Q: The target is the bacterial ribonuclease VapC, and the binder is an 83-residue minibinder.

Target sequence: MRVFLDTNVLVSGFSTRGLSADVVRLLLAEHELLTGEVVLDETRRVLTEKFGVPEEKVGEIESLLRRRHVEPVPDPESPASEPPVEVRDPDDEIVLASAIAAGAEVLITGDKDLLDVAGQVESLRIMTPRTFWEKVR

Starting design: ESLRERVIENYVFFLDIFLKGEFSEKELRKLGEESYDKMKEKGFNLDYDEDDYDDFENEEYFKDLKRLFKLMFEFLRKVKERR

In silico complex, binder last:
């Protein structure tokens, strides 16, 4: 499956516990892990600034992710192929737009703002790490 | 697959990223088991349900995850020093 991950799933996914870690490992082994430039930039900042991960190790994580699909920053002059979905947080709108542009079948997130609009998005499914893990087991 | 097995496999995966094939699968597994035992000893919640994704805004989750990352990279450093 083509599966797009947001920042919090990626950050938690490189810890050694929890469903995000299980999902990241599964996607790297058996599926297509997708993300975007906006998400990677935020992931790097969060790992470095909030969690104190050494810059060299953050770079190794980023290199691993860049061997996969990394969607360019959405071009605001190129409208999405799907009608706009209003999301309360502009940063979440960019994540959703990136997942759609990447051709993702699934966006995995724990973000309530994205989960709240899941029923309005036709081109992909939006779900938690638990929901995804239960479906692919 | 038991919770223990999933956590050990995630630790093996974590270590392999940074050790770049310096250790065999058997060696990485042994290190992963050692890491699991240490996390249990320190009282980490290993059966964490991330459906509560307000967790980065939840101070207890943030502090716990930060402590976990610190332990993970301290362990990696010690493994590199054993060589």
């Amino acid at each position: 499956m083509r599966v797009f991950l947001d920042t919090n799933v990626l950050v938690s996914g490189f810890s050694t516990r929890g469903l995000s870690a299980d999902v990241v490992r599964l996607l790297l082994a058996e599926h297509e892990l997708l993300t975007g430039e906006v998400v990677l930039d935020e992931t790097r900042r969060v790992l470095t600034e909030k969690f104190g991960v050494p810059e060299e190790k953050v770079g190794e994580i980023e290199s691993l992710l860049r061997r996969r699909h990394v969607e360019p920053v959405p071009d605001p002059e190129s409208p999405a192929s799907e009608p706009p979905v209003e999301v309360r947080d502009p940063d979440d709108e960019i994540v959703l737009a990136s997942a759609i542009a990447a051709g993702a079948e699934v966006l995995i997130t724990g973000d309530k703002d994205l989960l709240d609009v899941a029923g309005q998005v036709e081109s992909l499914r939006i779900m938690t790490p638990r929901t995804f893990w239960e479906k692919v087991r | 697959e038991s919770l223990r097995e999933r956590v050990i496999e995630n630790y093996v995966f974590f270590l392999d990223i940074f050790l770049k094939g310096e250790f065999s699968e058997k060696e990485l597994r042994k290190l992963g088991e050692e890491s699991y035992d240490k996390m249990k000893e320190k009282g980490f919640n290993l059966d964490y349900d991330e459906d509560d994704y307000d967790d980065f805004e939840n101070e207890e989750y943030f502090k716990d995850l930060k402590r976990l990352f610190k332990l993970m990279f301290e362990f990696l450093r010690k493994v590199k020093e054993r060589r």

How does this design sit on the target?

A: Its first and third helices flank the target stretch from Phe14 to Arg17. The first helix also meets the target's charged Asp22 and Arg25, while the third covers a hydrophobic patch around target Phe51. A binder loop reaches toward target Asn8 and Arg130. All structures and binding changes here are computed rather than measured, reflecting how a structure prediction model rates each variant's interface.

Q: What happens with Met72 to Thr, in the binder's third helix?

A: Predicted affinity falls. Methionine rests against target Ser15 and Thr16, whereas threonine only grazes them, probably because it is too short. Met72 stays.

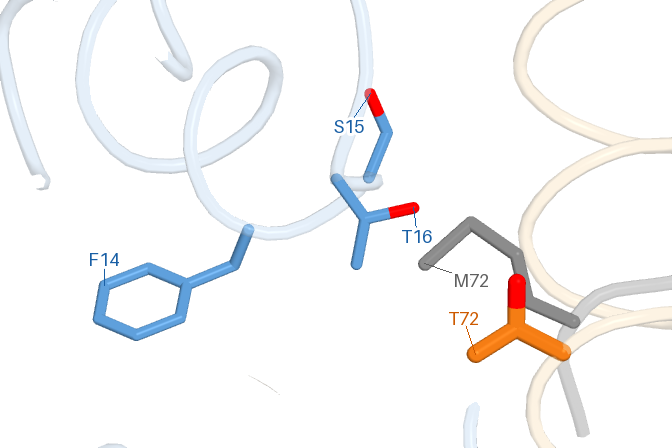
Binder Met72 to Thr, with the old side chain gray, the new one orange, and target Phe14, Ser15 and Thr16 blue. Each close-up shows one of several predicted models, with close polar atoms joined by dashes; the text counts only contacts that most of the models share.

Q: And Phe18 to Tyr, in the binder's first helix?

A: This mutant scores below the starting design and is dropped. Phenylalanine lies against target Lys57, Glu60 and Ile61. Tyrosine keeps only the Ile61 packing, though it hydrogen bonds to the backbone of target Phe14 and, through its own backbone, to Lys57. Binder Glu9 also loses its salt bridge with target Arg25. Accommodating the hydroxyl may cost more than the new bonds return.

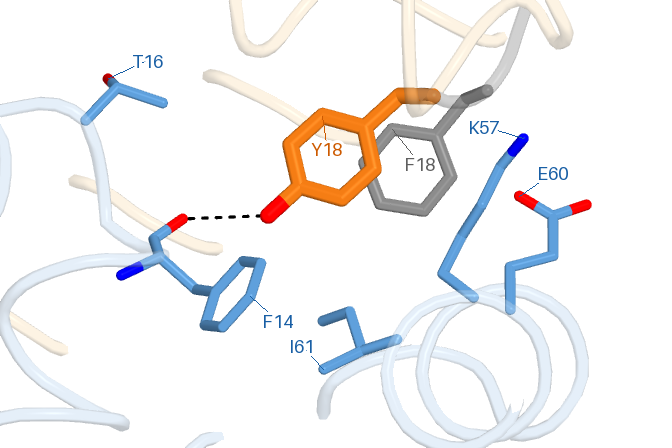
Binder Phe18 to Tyr, with target Phe14, Lys57, Glu60 and Ile61.

Q: What about Arg6 to Asn, in the same helix?

A: The predicted effect is negative, so Arg6 remains. Arginine lies against target Asp22 and forms a salt bridge with it, while the shorter, neutral asparagine offers only a hydrogen bond. That acidic spot seems to prefer a long, positively charged partner.

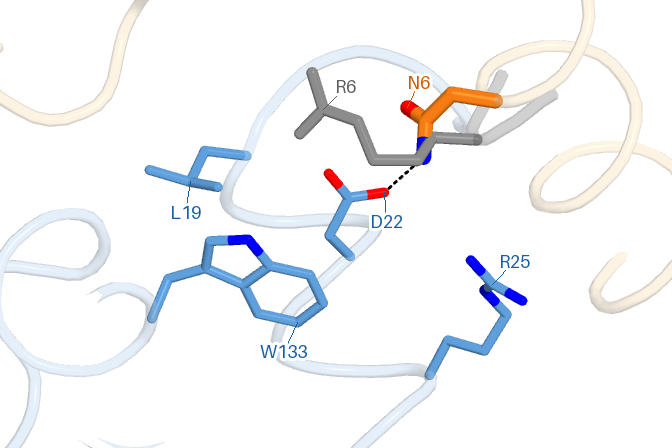
Binder Arg6 to Asn, with target Leu19, Asp22, Arg25 and Trp133.

Q: How does binder Met72 to Gln fare?

A: Predicted affinity rises, and this mutant becomes the working design. Glutamine preserves methionine's contact with target Ser15 and Thr16, and adds hydrogen bonds to the Thr16 side chain and the backbone of target Phe14 and Thr16. It has similar reach, and its amide tip appears to satisfy polar groups that methionine merely covers.

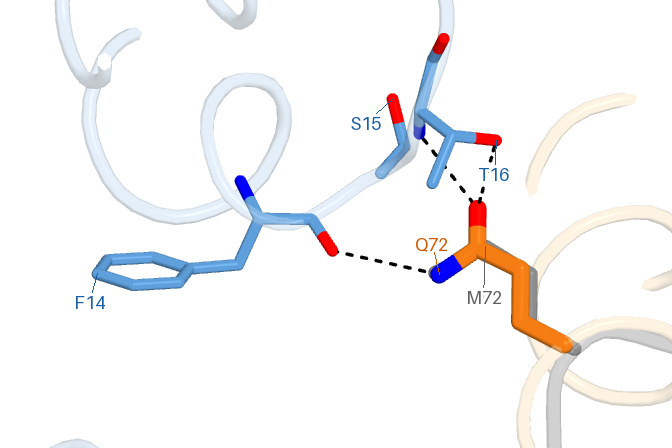
Binder Met72 to Gln, beside target Phe14, Ser15 and Thr16.

Q: What does Asn45 to Asp do in the binder's loop?

A: Predicted affinity is essentially unchanged, and the working design keeps Asn45. In that design, asparagine only brushes target Arg17. Aspartate hydrogen bonds to it through the binder backbone, and binder Asp54 gains a salt bridge with target Lys112. The new charge itself forms no salt bridge, which may explain the lack of benefit.

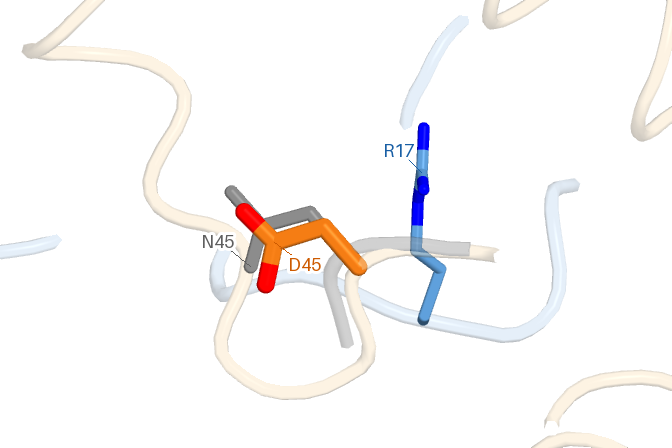
Binder Asn45 to Asp, with target Arg17.

Q: Suppose the mutation is binder Gln72 to Leu?

A: Predicted affinity falls sharply. Leucine still touches target Thr16, but loses Ser15 and all of glutamine's hydrogen bonds. The salt bridge from binder Asp49 to target Arg130 also disappears. Taken with methionine and threonine, this suggests that the position needs both length and a polar tip. Gln72 stays.

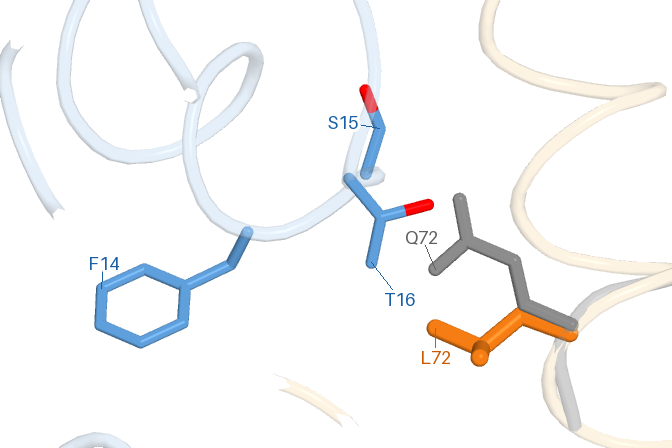
Binder Gln72 to Leu, with target Phe14, Ser15 and Thr16.

Q: What comes of Phe69 to Ile, in the binder's third helix?

A: It scores below the working design and is set aside. The phenylalanine ring nestles among target Val11, Phe14, Ser15, Leu47, Phe51 and Val53. Isoleucine reaches only Ser15 and Phe51, so although it is hydrophobic, it probably leaves this largely nonpolar pocket underfilled.

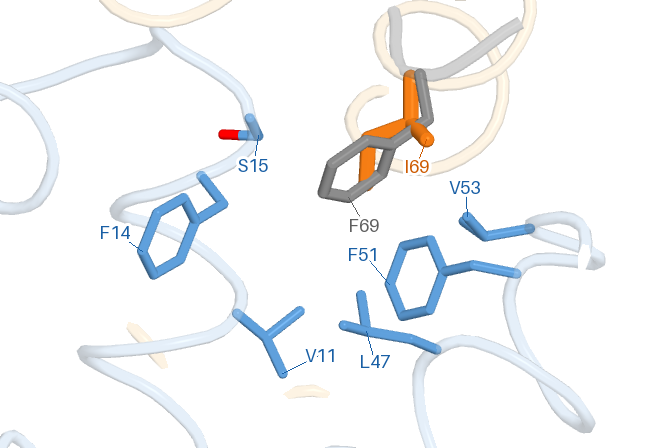
Binder Phe69 to Ile, with target Val11, Phe14, Ser15, Leu47, Phe51 and Val53.

Q: And Met39 to Phe, in the binder's second helix?

A: The mutation has a negative predicted effect, so Met39 is kept. Methionine leans on target Arg17, but phenylalanine finds no consistent partner on the target. Binder Glu50 also loses contact with target Gly18 and the Ser20 backbone. A rigid ring may be unable to follow the flexible methionine's path.

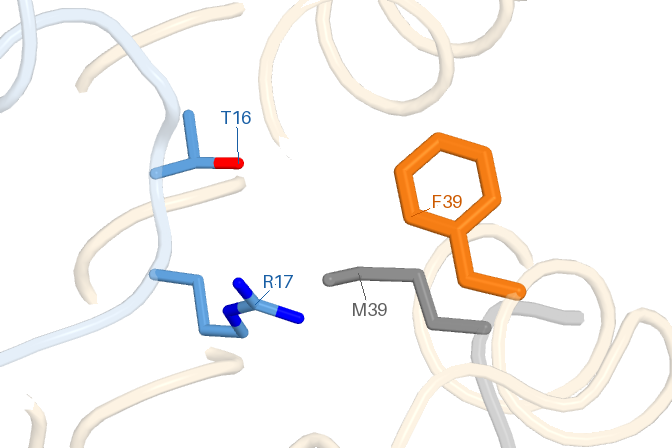
Binder Met39 to Phe, with target Thr16 and Arg17.

Q: How about binder Phe69 to Trp?

A: Predicted affinity falls. Tryptophan retains most of the pocket contacts but trades target Val11 for Ile61, and binder Gln72 loses its hydrogen bond to the backbone of target Phe14. The larger ring may nudge its neighbours out of place. Phenylalanine, between isoleucine and tryptophan in size, appears to fit best and stays.

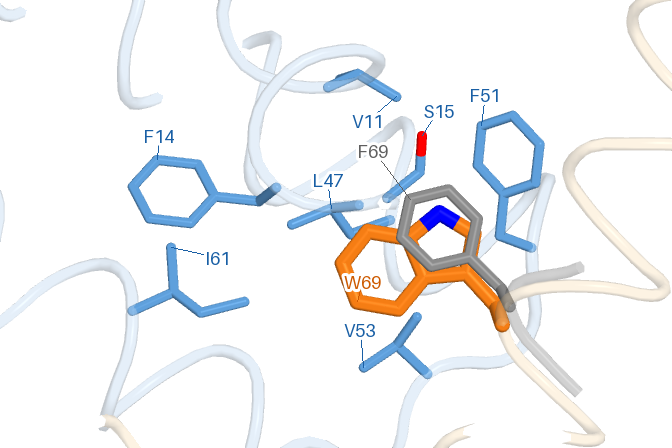
Binder Phe69 to Trp, with target residues including Val11, Phe14, Phe51 and Ile61.

Q: What is the effect of Tyr11 to Ser, in the binder's first helix?

A: The predicted effect is positive, and Ser11 joins Gln72 in the working design. Tyrosine presses against target Thr16, while serine hardly reaches it. However, binder Asn10 gains a hydrogen bond to the Thr16 backbone, and binder Met39 now touches that threonine too. Removing the bulky ring may let these residues settle closer.

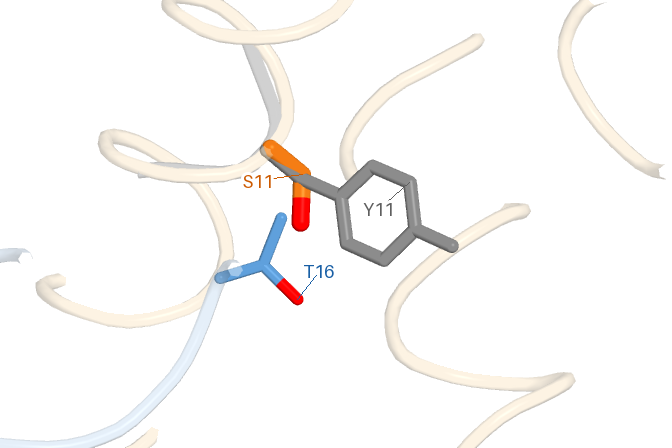
Binder Tyr11 to Ser, beside target Thr16.

Q: And Asp54 to Pro, in the binder's loop?

A: This mutant scores above the working design, so Pro54 is carried forward. It keeps the hydrogen bond from its own backbone to target Asn8 and adds packing against target Asn8, Val9 and Ser12. Other contacts shift: binder Arg6 meets target Trp133, for example, while binder Asp49 loses its salt bridge with target Arg130. Proline's ring plausibly helps by covering more surface and stiffening the loop.

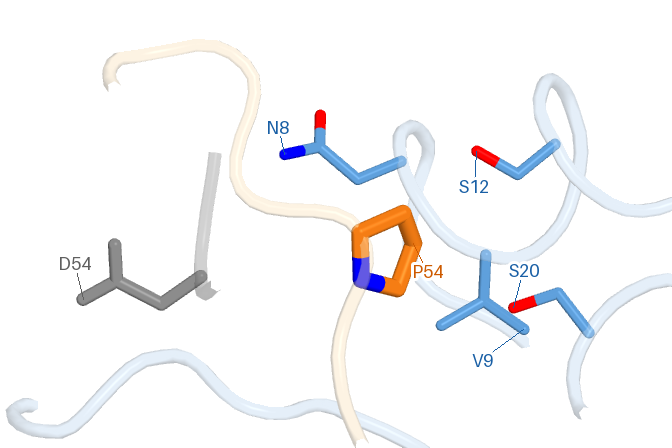
Binder Asp54 to Pro, with the old binder laid onto the new pose and target Asn8, Val9, Ser12 and Ser20 shown.

Q: What does binder Phe18 to Tyr do in this background?

A: Predicted affinity falls here too, and Phe18 is retained. This time tyrosine stays against target Lys57 and Glu60 but loses Ile61. In both backgrounds it gives up part of phenylalanine's packing, suggesting that the hydroxyl keeps the ring from seating fully.

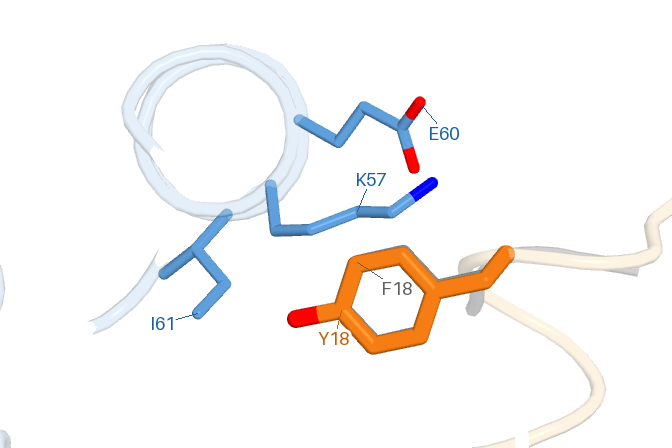
Binder Phe18 to Tyr, with target Lys57, Glu60 and Ile61.

Q: What about Leu65 to Asp, in the binder's third helix?

A: The mutant scores below the working design, which keeps Leu65. Both side chains touch target Phe51, and aspartate adds a salt bridge with target Arg17, but binder Tyr61 loses its hydrogen bond to target Ser12. That loss, and the cost of stripping water from a charge beside a nonpolar ring, may outweigh the new pairing.

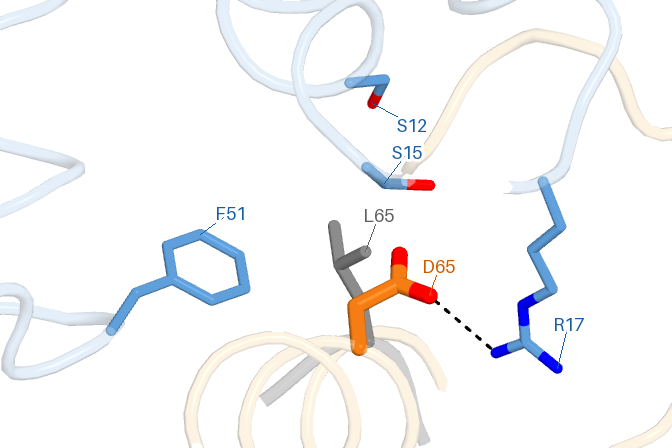
Binder Leu65 to Asp, with target Ser12, Ser15, Arg17 and Phe51.

Q: How does Ile17 to Leu, in the binder's first helix, turn out?

A: The predicted effect is strongly negative, so Ile17 stays. Either residue touches target Phe14 and Leu64, so the local contacts do not explain the drop. Along the helix, binder Arg6 loses packing with target Trp133, binder Glu9 loses packing with target Arg25, and binder Asn10 loses its bond to the target Thr16 backbone. The different branching may shift how the helix sits.

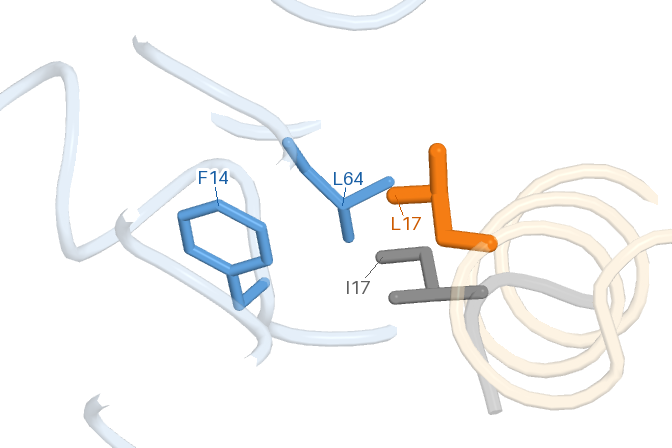
Binder Ile17 to Leu, with target Phe14 and Leu64.

Q: And Phe62 to Tyr, in the binder's third helix?

A: It scores about level with the working design and is not adopted. Both rings lie against target Lys50 and Phe51. Tyrosine adds a hydrogen bond to the Lys50 backbone, while binder Phe69 loses touch with target Leu47, and these changes may offset each other.

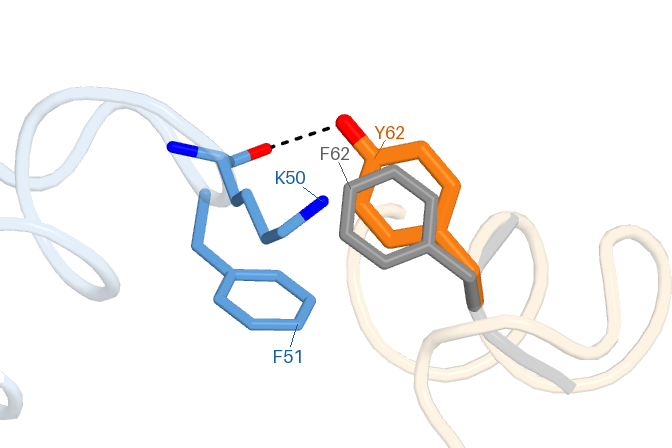
Binder Phe62 to Tyr, beside target Lys50 and Phe51.

Q: What happens with Asn10 to Glu, in the binder's first helix?

A: Predicted affinity falls steeply, and Asn10 remains. Asparagine hydrogen bonds to the target's Asp22, Arg25 and Thr16 backbone. Glutamate still touches target Thr16 and Ala21, but exchanges that network for a bond to the Asp22 backbone and brings its negative charge close to Asp22's own. Repulsion and lost hydrogen bonds probably both contribute.

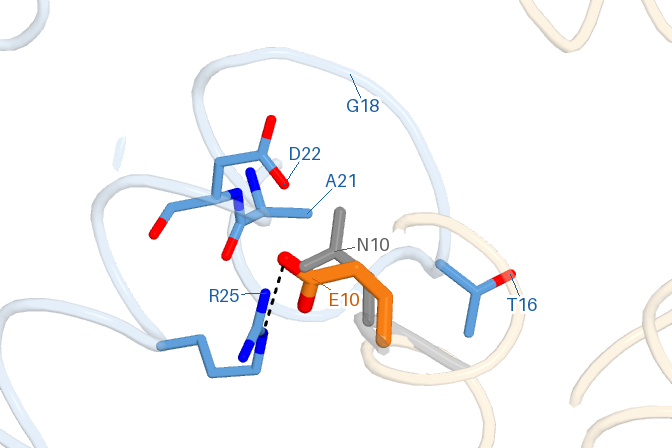
Binder Asn10 to Glu, with target Thr16, Ala21, Asp22 and Arg25.

Q: Which design is best overall?

A: The one combining binder Tyr11 to Ser, Asp54 to Pro and Met72 to Gln. Its predicted affinity is far above the starting design's, and its interface is modelled with confidence.

Final design: ESLRERVIENSVFFLDIFLKGEFSEKELRKLGEESYDKMKEKGFNLDYDEDDYPDFENEEYFKDLKRLFKLQFEFLRKVKERR

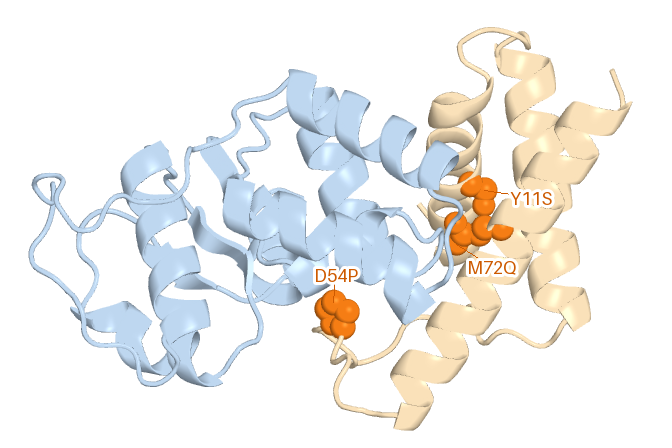
The whole final complex, with the target pale blue, the binder pale orange, and side chains that differ from the start as orange spheres.

Q: What does this target want from a binder?

A: The predictions favor closely fitted hydrophobic side chains: binder Phe69 in the pocket around target Val11, Leu47 and Phe51, binder Ile17 against target Phe14 and Leu64, and binder Phe18 beside target Ile61. Around target Thr16, they favor a long, polar glutamine at binder position 72, a neutral asparagine at 10 and a small serine at 11. They also favor a positive arginine at binder position 6 facing target Asp22, a flexible methionine at 39, and a proline at 54 against target Asn8, Val9 and Ser12.

They disfavor negative charge at binder positions 10 and 65, a short or purely nonpolar side chain at 72, and resizing Phe69. Even conservative swaps, such as leucine at binder position 17 or tyrosine at 18, lower predicted affinity, and an added hydrogen bond or salt bridge need not help when existing contacts are lost along the way.